Substitutions in an antibody Fv against a Clostridium phage protein

The target is a phage protein from Clostridium, or possibly one domain of it: MLDNVFETIVIGSNTEFLDIPEKDFFSNYDRLDIESAQSFAEKYFSMREKNGTPYVKDIKIDNSIHRVKIIVDVYKKKDEDIENSFISMSDEI

The starting Fv, with heavy chain (HC) and light chain (LC) each numbered sequentially: VH: EVQLVESGGGLVKPGGSLRLSCAASGFTFSDYNMHWVRQAPGKGLEWVSSISSRRGTTYYADSVKGRFTISRDNSGNSLFLQMNSLRVEDTAVYYCARETDDYGGGTLSYELENWGQGTLVTVSS VL: QSVLTQTPSASGTPGQRVTISCSGSRSNIGLFGVYWFQQFPGAAPQLLIYRNDERPSGVPARFSGSKSDTSASLAISGLRSEDEAHYYCAAYDDSLRRTVFGGGTKVTVL

Backbone model:
Amino acid sequence: MLDNVFETIVIGSNTEFLDIPEKDFFSNYDRLDIESAQSFAEKYFSMREKNGTPYVKDIKIDNSIHRVKIIVDVYKKKDEDIENSFISMSDEI
Amino acid sequence: EVQLVESGGGLVKPGGSLRLSCAASGFTFSDYNMHWVRQAPGKGLEWVSSISSRRGTTYYADSVKGRFTISRDNSGNSLFLQMNSLRVEDTAVYYCARETDDYGGGTLSYELENWGQGTLVTVSS
Amino acid sequence: QSVLTQTPSASGTPGQRVTISCSGSRSNIGLFGVYWFQQFPGAAPQLLIYRNDERPSGVPARFSGSKSDTSASLAISGLRSEDEAHYYCAAYDDSLRRTVFGGGTKVTVL
Repeated sequence: MLDNVFETIVIGSNTEFLDIPEKDFFSNYDRLDIESAQSFAEKYFSMREKNGTPYVKDIKIDNSIHRVKIIVDVYKKKDEDIENSFISMSDEI
Repeated sequence: EVQLVESGGGLVKPGGSLRLSCAASGFTFSDYNMHWVRQAPGKGLEWVSSISSRRGTTYYADSVKGRFTISRDNSGNSLFLQMNSLRVEDTAVYYCARETDDYGGGTLSYELENWGQGTLVTVSS
Repeated sequence: QSVLTQTPSASGTPGQRVTISCSGSRSNIGLFGVYWFQQFPGAAPQLLIYRNDERPSGVPARFSGSKSDTSASLAISGLRSEDEAHYYCAAYDDSLRRTVFGGGTKVTVL
């Protein structure tokens, strides 16, 4: 259902841009605010099975092209945390 | 021309009920989020309730939640506020207001751009 | 208590510039555009400024708005006797998910 979402990932940062048709966003939300944008981003990440947890940082509407823009920071488990989990599991054996 | 005309105000005793109406004309009523805002005599503006255009979702100020019910009839171009268990502090002029549908310029303000002339509700023994 | 803070009054003589302040927070003015109403005694509020600094058709250019961080200002240049009214700031609040208002500023023309 989210086929028309465009993503831009900023190289070297945890920032990602979600660009959504106005019609698609407002079919499920009454307004664009931080809470509704956060709900959208979490649903989008879950449906696309994306790694990490999105946190909305900014929102805007581009009326000229009828699109909603949601800027998120994405926080993933550190490689250190994954490595430590593996070491801990080995100790248990 | 956008017009909003409130009616249904009057004098009522505490614990009583009133139903306010707002007749809308000059625009496609079903496209707009609508609000009730009140103003006690000599006081400022207080947001009371809103109802969304697209989903019909209702929102209420904590001071009225559970006592007031907002509704709309899109085919009849009308907004309503059912007020139950009225209290003296509900005494105010009640305004119907239309929220903008224009999100231009990248700045979101969601302004209440058109207002009716108001209807007075007096809650008194 | 109003969520947005305005001084309760301001005054000037005809021709002067009067400035009204509106103080909010990151959840309202910090995220969303501020808008302003003019209200004459016995009348409904009328939209005066929206999106921080835009004027609806018919509002004179002597009314101007600005915003810096979480605060906003309305300025009336060339003050006239017909500008004597109450002025309210307003914004959408992300935390409360509703419209919030200032307490109003009464402008008096001396």

All structures here are modeled and all binding outcomes are predicted from those models, not measured.

The first candidate pairs HC S52H with HC R55E in CDR-H2 and is computed to be strongly unfavorable. In the parent, HC Ser52 hydrogen-bonds to target Asp30, while HC Arg55 bonds to the Asn28 backbone and lies along Asn28, Tyr29 and Asp30. The candidate has no reliable pose. A bulky histidine or a new negative charge beside Asp30 could each be responsible.

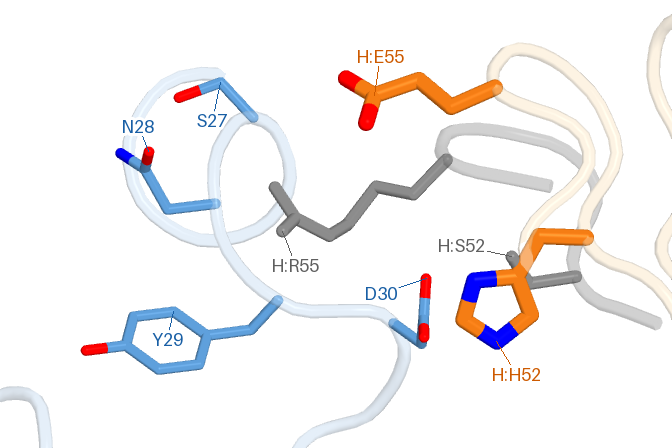
HC S52H and R55E overlaid on the parent's pose by target Ser27 to Asp30, with old side chains gray, new ones orange and target residues blue. Only one of the repeated predictions is pictured each time, with dashes for its possible hydrogen bonds; the text follows the consensus of the predictions, so the two can differ.

LC Y92K, in CDR-L3, is computed to be highly unfavorable. LC Tyr92 rests against target Arg31 and Asp33 and hydrogen-bonds to the latter. Lysine might seem a good partner for Asp33, but it gives up the ring and brings positive charge near Arg31, which may be why no dependable pose emerges.

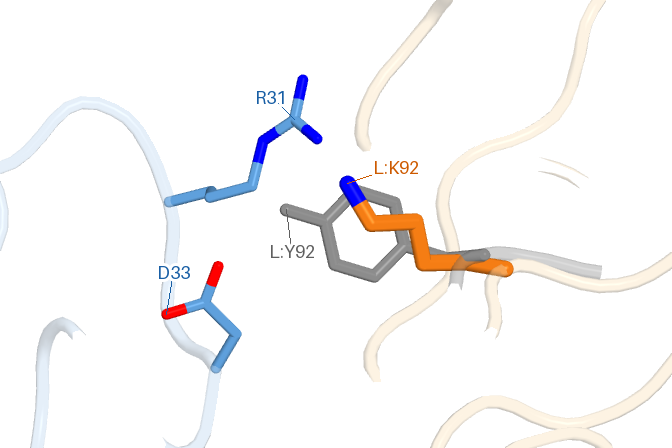
LC Y92K with target Arg31 and Asp33.

For HC E99F in CDR-H3, the computed effect is sharply unfavorable. HC Glu99 forms a salt bridge with target Arg31, which phenylalanine cannot replace. The binder's placement becomes uncertain, suggesting that this charge pair helps anchor it.

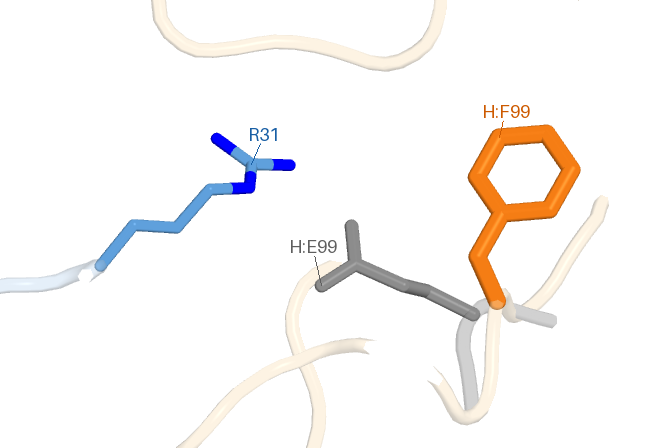
HC E99F overlaid on the parent's pose by target Arg31.

Combining HC L108I and HC E111R, both in CDR-H3, is computed to be very unfavorable. HC Leu108 sits against target Leu32 and Ile61, whereas HC Glu111 has no stable target contact. With no trustworthy pose, the effect of reshaping a hydrophobic contact cannot be separated from that of reversing a charge within the loop.

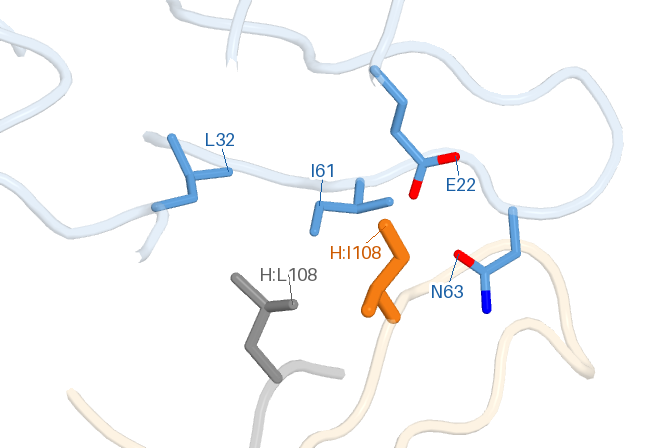
HC L108I overlaid on the parent's pose near target Glu22, Leu32, Ile61 and Asn63.

HC Y59W in CDR-H2 together with LC D94S in CDR-L3 is computed to be favorable. Tryptophan trades the tyrosine's hydrogen bond to target Asp30 for packing against it. Serine keeps the aspartate's packing and backbone hydrogen bond with target Ile34 while removing a negative charge close to Asp33, plausibly relieving repulsion. HC Gly104 and Gly106 also gain backbone hydrogen bonds to target Asn63 and Ile61, respectively. Neither substitution can take sole credit, and the candidate becomes the parent.

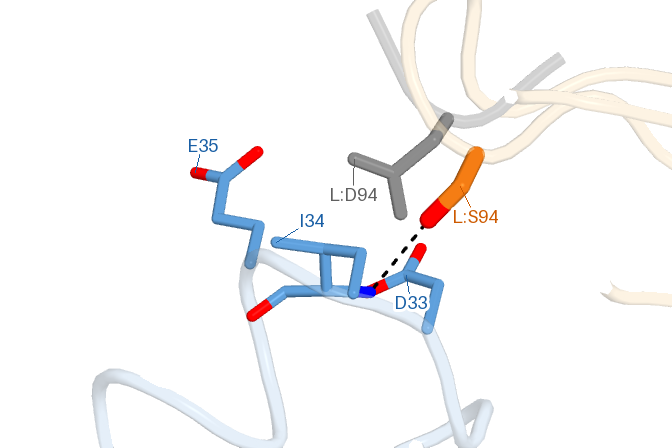
LC D94S with target Asp33, Ile34 and Glu35.

A candidate with LC S94H and LC R97H, both in CDR-L3, is computed to be unfavorable. LC His94 still touches target Ile34 but loses the hydrogen bond to its backbone. LC His97 hydrogen-bonds to target Glu35 where arginine had salt bridges to Asp33 and Glu35. These losses apparently outweigh new packing by HC Arg55 on target Tyr29 and HC Leu108 on Ile59.

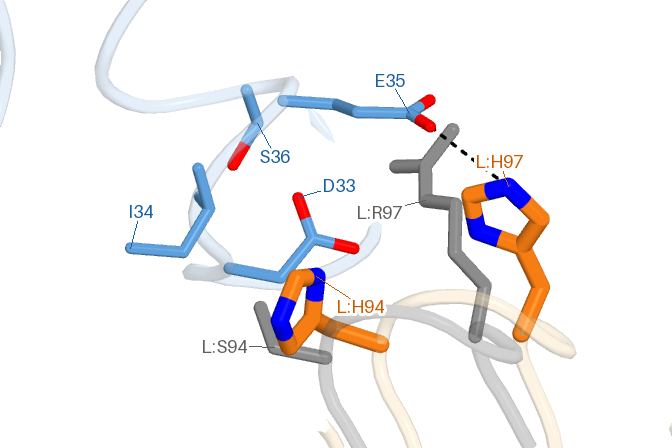
LC S94H and R97H with target Asp33 to Ser36.

HC G104R in CDR-H3 with LC Y92G is computed to be deeply unfavorable. The backbone of HC Gly104 bonds to target Asn63, in a conformation that arginine may not accommodate. Glycine at LC 92 removes the ring that meets target Arg31 and Asp33. No reliable pose results, as with the earlier replacement of that tyrosine, though either substitution could be at fault here.

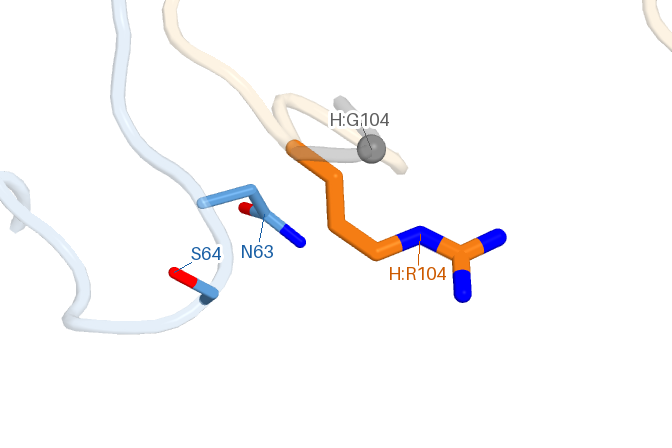
HC G104R overlaid on the parent's pose by target Asn63 and Ser64.

The computed result for HC R55F plus LC S95T is favorable. In this parent, HC Arg55 packs against target Asp30 and forms a salt bridge with it. Phenylalanine loses that bridge but spreads across Asn28, Tyr29 and Asp30. LC 95, in CDR-L3, makes no lasting target contact before or after, so the ring is the likelier contributor, although it is not tested alone. Both substitutions carry forward.

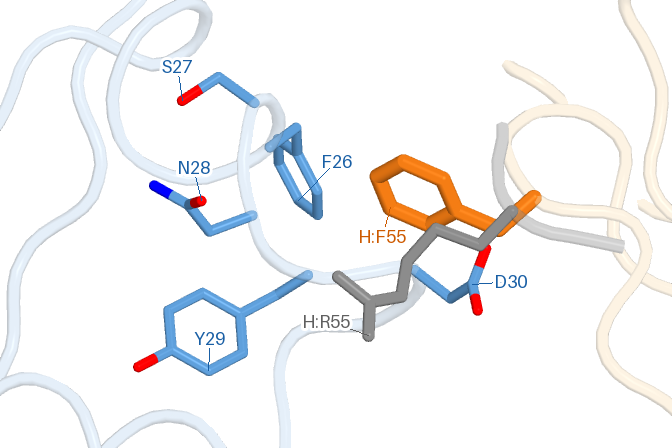
HC R55F with target Phe26 to Asp30.

On its own, LC R97S is computed to be favorable. The parent's arginine lies against target Asp33 and Glu35, with a salt bridge to Glu35. Serine gives up Glu35 and instead hydrogen-bonds to Asp33 while staying in close contact with it. A short polar group seems to fit here better than a long, flexible cation, even beside acidic residues. This candidate is the new parent.

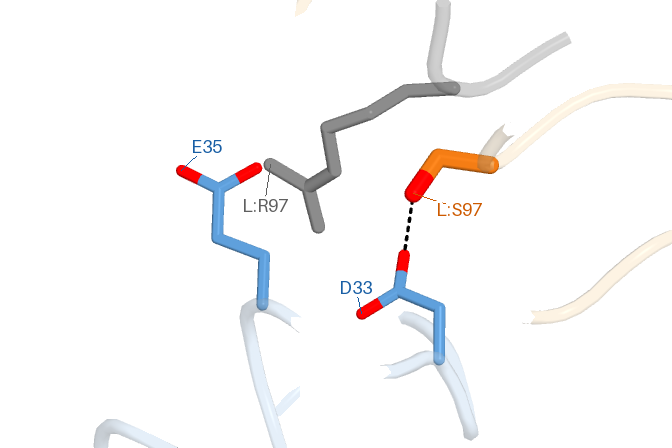
LC R97S with target Asp33 and Glu35.

HC G106V in CDR-H3 and LC L31D in CDR-L1 are together computed to be strongly unfavorable. HC Val106 only grazes target Asn63 and His66, adding little to glycine's slight contact. LC Leu31 covers the target strand at Ile59, Lys60 and Ile61, whereas aspartate hardly reaches the isoleucines, probably a poor exchange on so hydrophobic a surface. HC Trp59 also loses its packing on target Asp30, and LC Tyr92 moves from Asp33 to the Leu32 backbone.

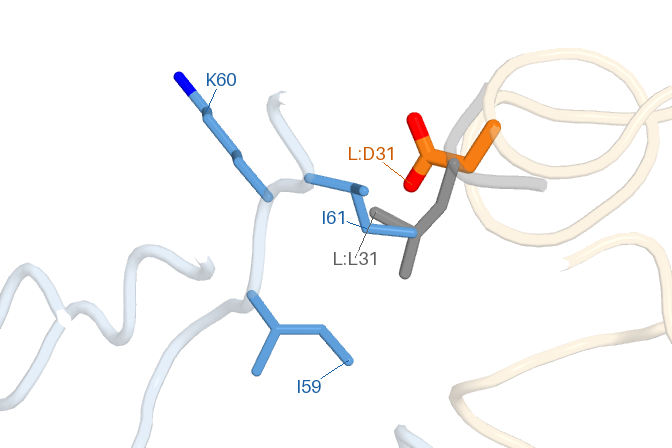
LC L31D with target Ile59, Lys60 and Ile61.

With HC L108W and HC Y110R in CDR-H3, the computed outcome is heavily unfavorable. HC Leu108 now lies against target Phe26, and HC Tyr110 packs against Arg31 while hydrogen-bonding to the Leu32 backbone. The candidate cannot be placed with confidence. Tryptophan may be too large for the site, and arginine may be repelled by Arg31.

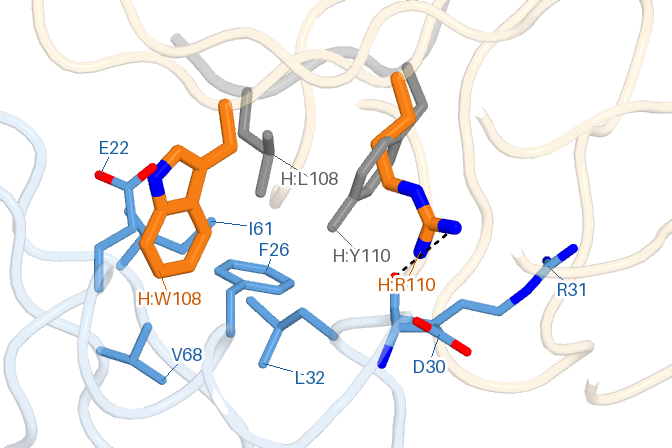
HC L108W and Y110R with target Glu22, Phe26, Asp30 to Leu32, Ile61 and Val68.

HC L108I returns alongside LC F32M in CDR-L1, and the pair is computed to be favorable. Where leucine contacts target Phe26, isoleucine also reaches Glu22 and Ile61, and its backbone bonds to Asn63. Flexible methionine keeps phenylalanine's contact with target Leu32 and adds Ile61, which LC Leu31 relinquishes. HC Thr107 and LC Ser94 gain packing on target Asn63 and Ile59, respectively, and LC Tyr92 exchanges Asp33 for the Leu32 backbone. The pair joins the parent. The earlier result with HC L108I may therefore reflect HC E111R or the different background.

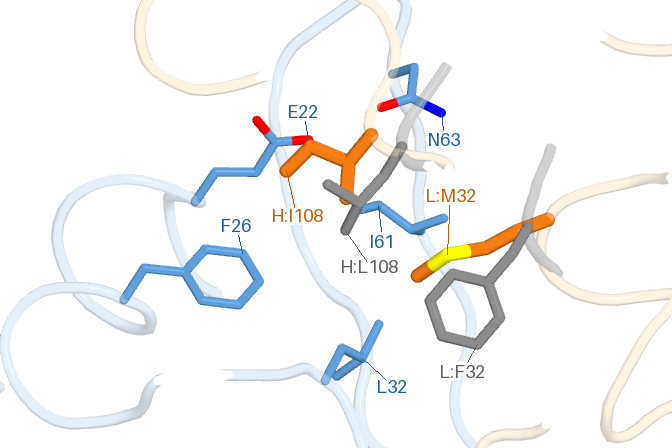
HC L108I and LC F32M with target Glu22, Phe26, Leu32, Ile61 and Asn63.

HC R54K in CDR-H2 with HC Y103W in CDR-H3 is computed to be essentially neutral. Lysine preserves arginine's hydrogen bond to the target Phe26 backbone, so either long donor appears to serve. HC Tyr103 only brushes target Asp30, and tryptophan finds no steady partner. HC Phe55 gains a backbone bond to Asp30 without evident benefit, and the parent stays.

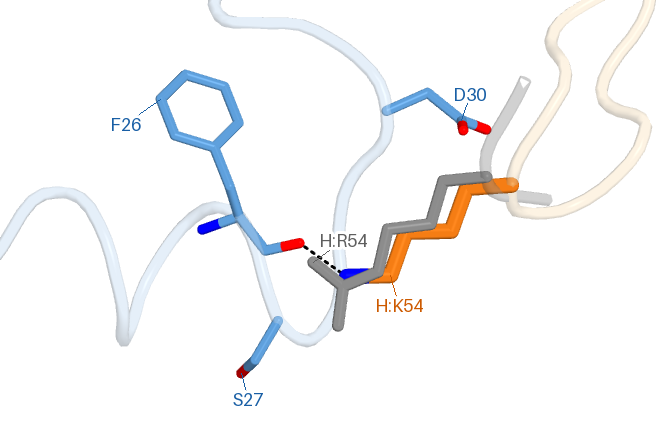
HC R54K with target Phe26, Ser27 and Asp30.

Pairing HC R54V with LC S97K is computed to be very unfavorable. Valine's side chain cannot donate the hydrogen bond to target Phe26 and only skims Phe26, Tyr29 and Asp30. Lysine replaces serine's hydrogen bond with salt bridges to target Asp33 and Glu35. The pose shifts, however, and packing is lost between HC Trp59 and target Arg31, HC Thr107 and Asn63, and HC Ile108 and Glu22. Whichever substitution drives the shift, the salt bridges do not appear to compensate.

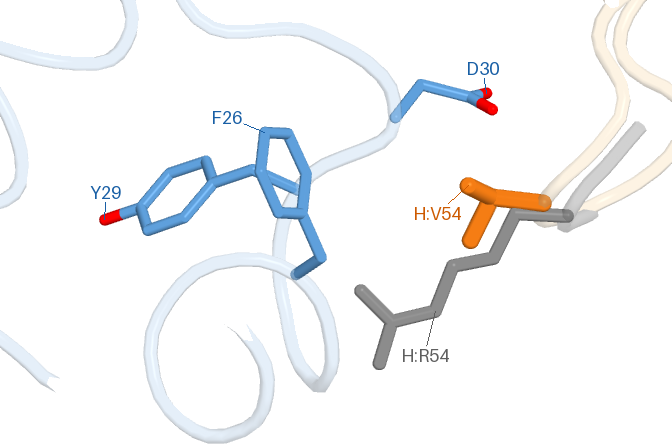
HC R54V near target Phe26, Tyr29 and Asp30, with the parent overlaid on the candidate's pose.

HC G105S, in CDR-H3, makes no appreciable computed difference. Glycine has only a glancing contact with target His66 and serine has no persistent one, suggesting that this position is peripheral. The substitution is not kept.

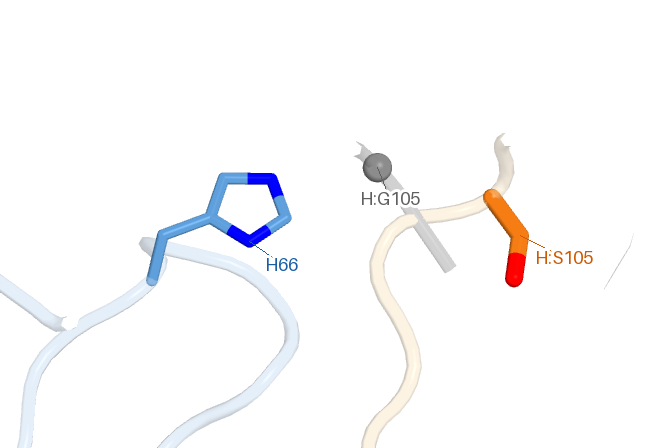
HC G105S with target His66.

A candidate carrying HC F55L and LC L31H is computed to be strongly unfavorable. In the parent, HC Phe55 covers target Asn28 to Asp30, and LC Leu31 rests on Ile59 and Lys60. Leucine offers less flat surface than phenylalanine, and histidine is more polar than leucine. Either could matter, but there is no reliable pose to distinguish them.

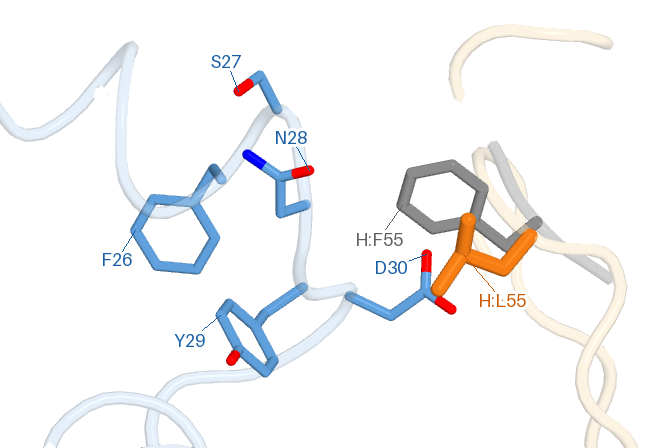
HC F55L with target Phe26 to Asp30.

HC T107N, in CDR-H3, is computed to be about neutral. Threonine and asparagine both pack against target Asn63, so either small polar side chain seems adequate. The parent is unchanged.

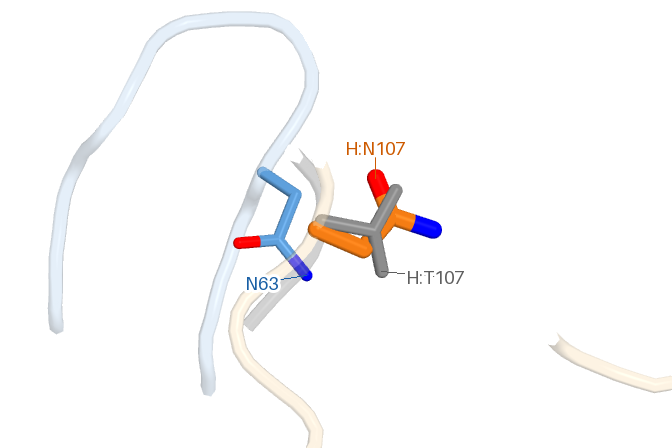
HC T107N with target Asn63.

The best design carries HC R55F, Y59W and L108I with LC F32M, D94S, S95T and R97S. It is computed to be far more favorable than the start, and its interface is modeled with confidence.

Its sequence is: VH: EVQLVESGGGLVKPGGSLRLSCAASGFTFSDYNMHWVRQAPGKGLEWVSSISSRFGTTWYADSVKGRFTISRDNSGNSLFLQMNSLRVEDTAVYYCARETDDYGGGTISYELENWGQGTLVTVSS VL: QSVLTQTPSASGTPGQRVTISCSGSRSNIGLMGVYWFQQFPGAAPQLLIYRNDERPSGVPARFSGSKSDTSASLAISGLRSEDEAHYYCAAYDSTLSRTVFGGGTKVTVL

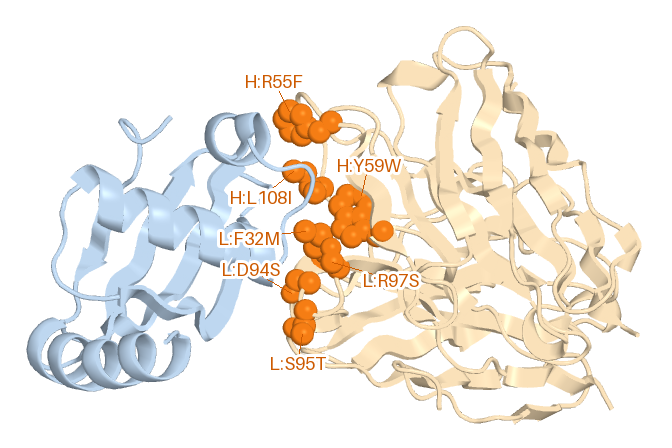
The whole final complex, with the target pale blue, the binder pale orange and side chains that differ from the start as orange spheres.

The predictions favor a binder built around the target loop from Tyr29 to Asp33. Target Asp30 takes hydrogen bonds from small hydroxyl side chains at HC 52 and 57, flanked by aromatic rings at HC 55 and 59. Target Arg31 pairs with an acid at HC 99 and packs against tyrosines at HC 110 and LC 92, which also bond to the Leu32 backbone. Near target Asp33 and Ile34, small uncharged residues at LC 94 and 97 are preferred.

The adjoining surface of target Phe26, Leu32, Ile59 and Ile61 favors medium-sized hydrophobic side chains: isoleucine at HC 108, leucine at LC 31 and methionine at LC 32. Arginine or lysine at HC 54 reaches the Phe26 backbone, and LC Arg26 adds a salt bridge to target Asp58. HC 103, 105 and 107 tolerate the modest substitutions tried.

The clearest things to avoid, from single substitutions, are replacing HC Glu99 with a hydrophobic ring and putting a long cation at LC 92 or 97. Paired substitutions argue more tentatively against acids beside target Asp30 or Asp33, a cation beside Arg31, polar residues at LC 31, and extra bulk at HC 52, 104, 106 or 108. Outside the Arg31 anchor, close fit often does more for predicted binding than an added salt bridge.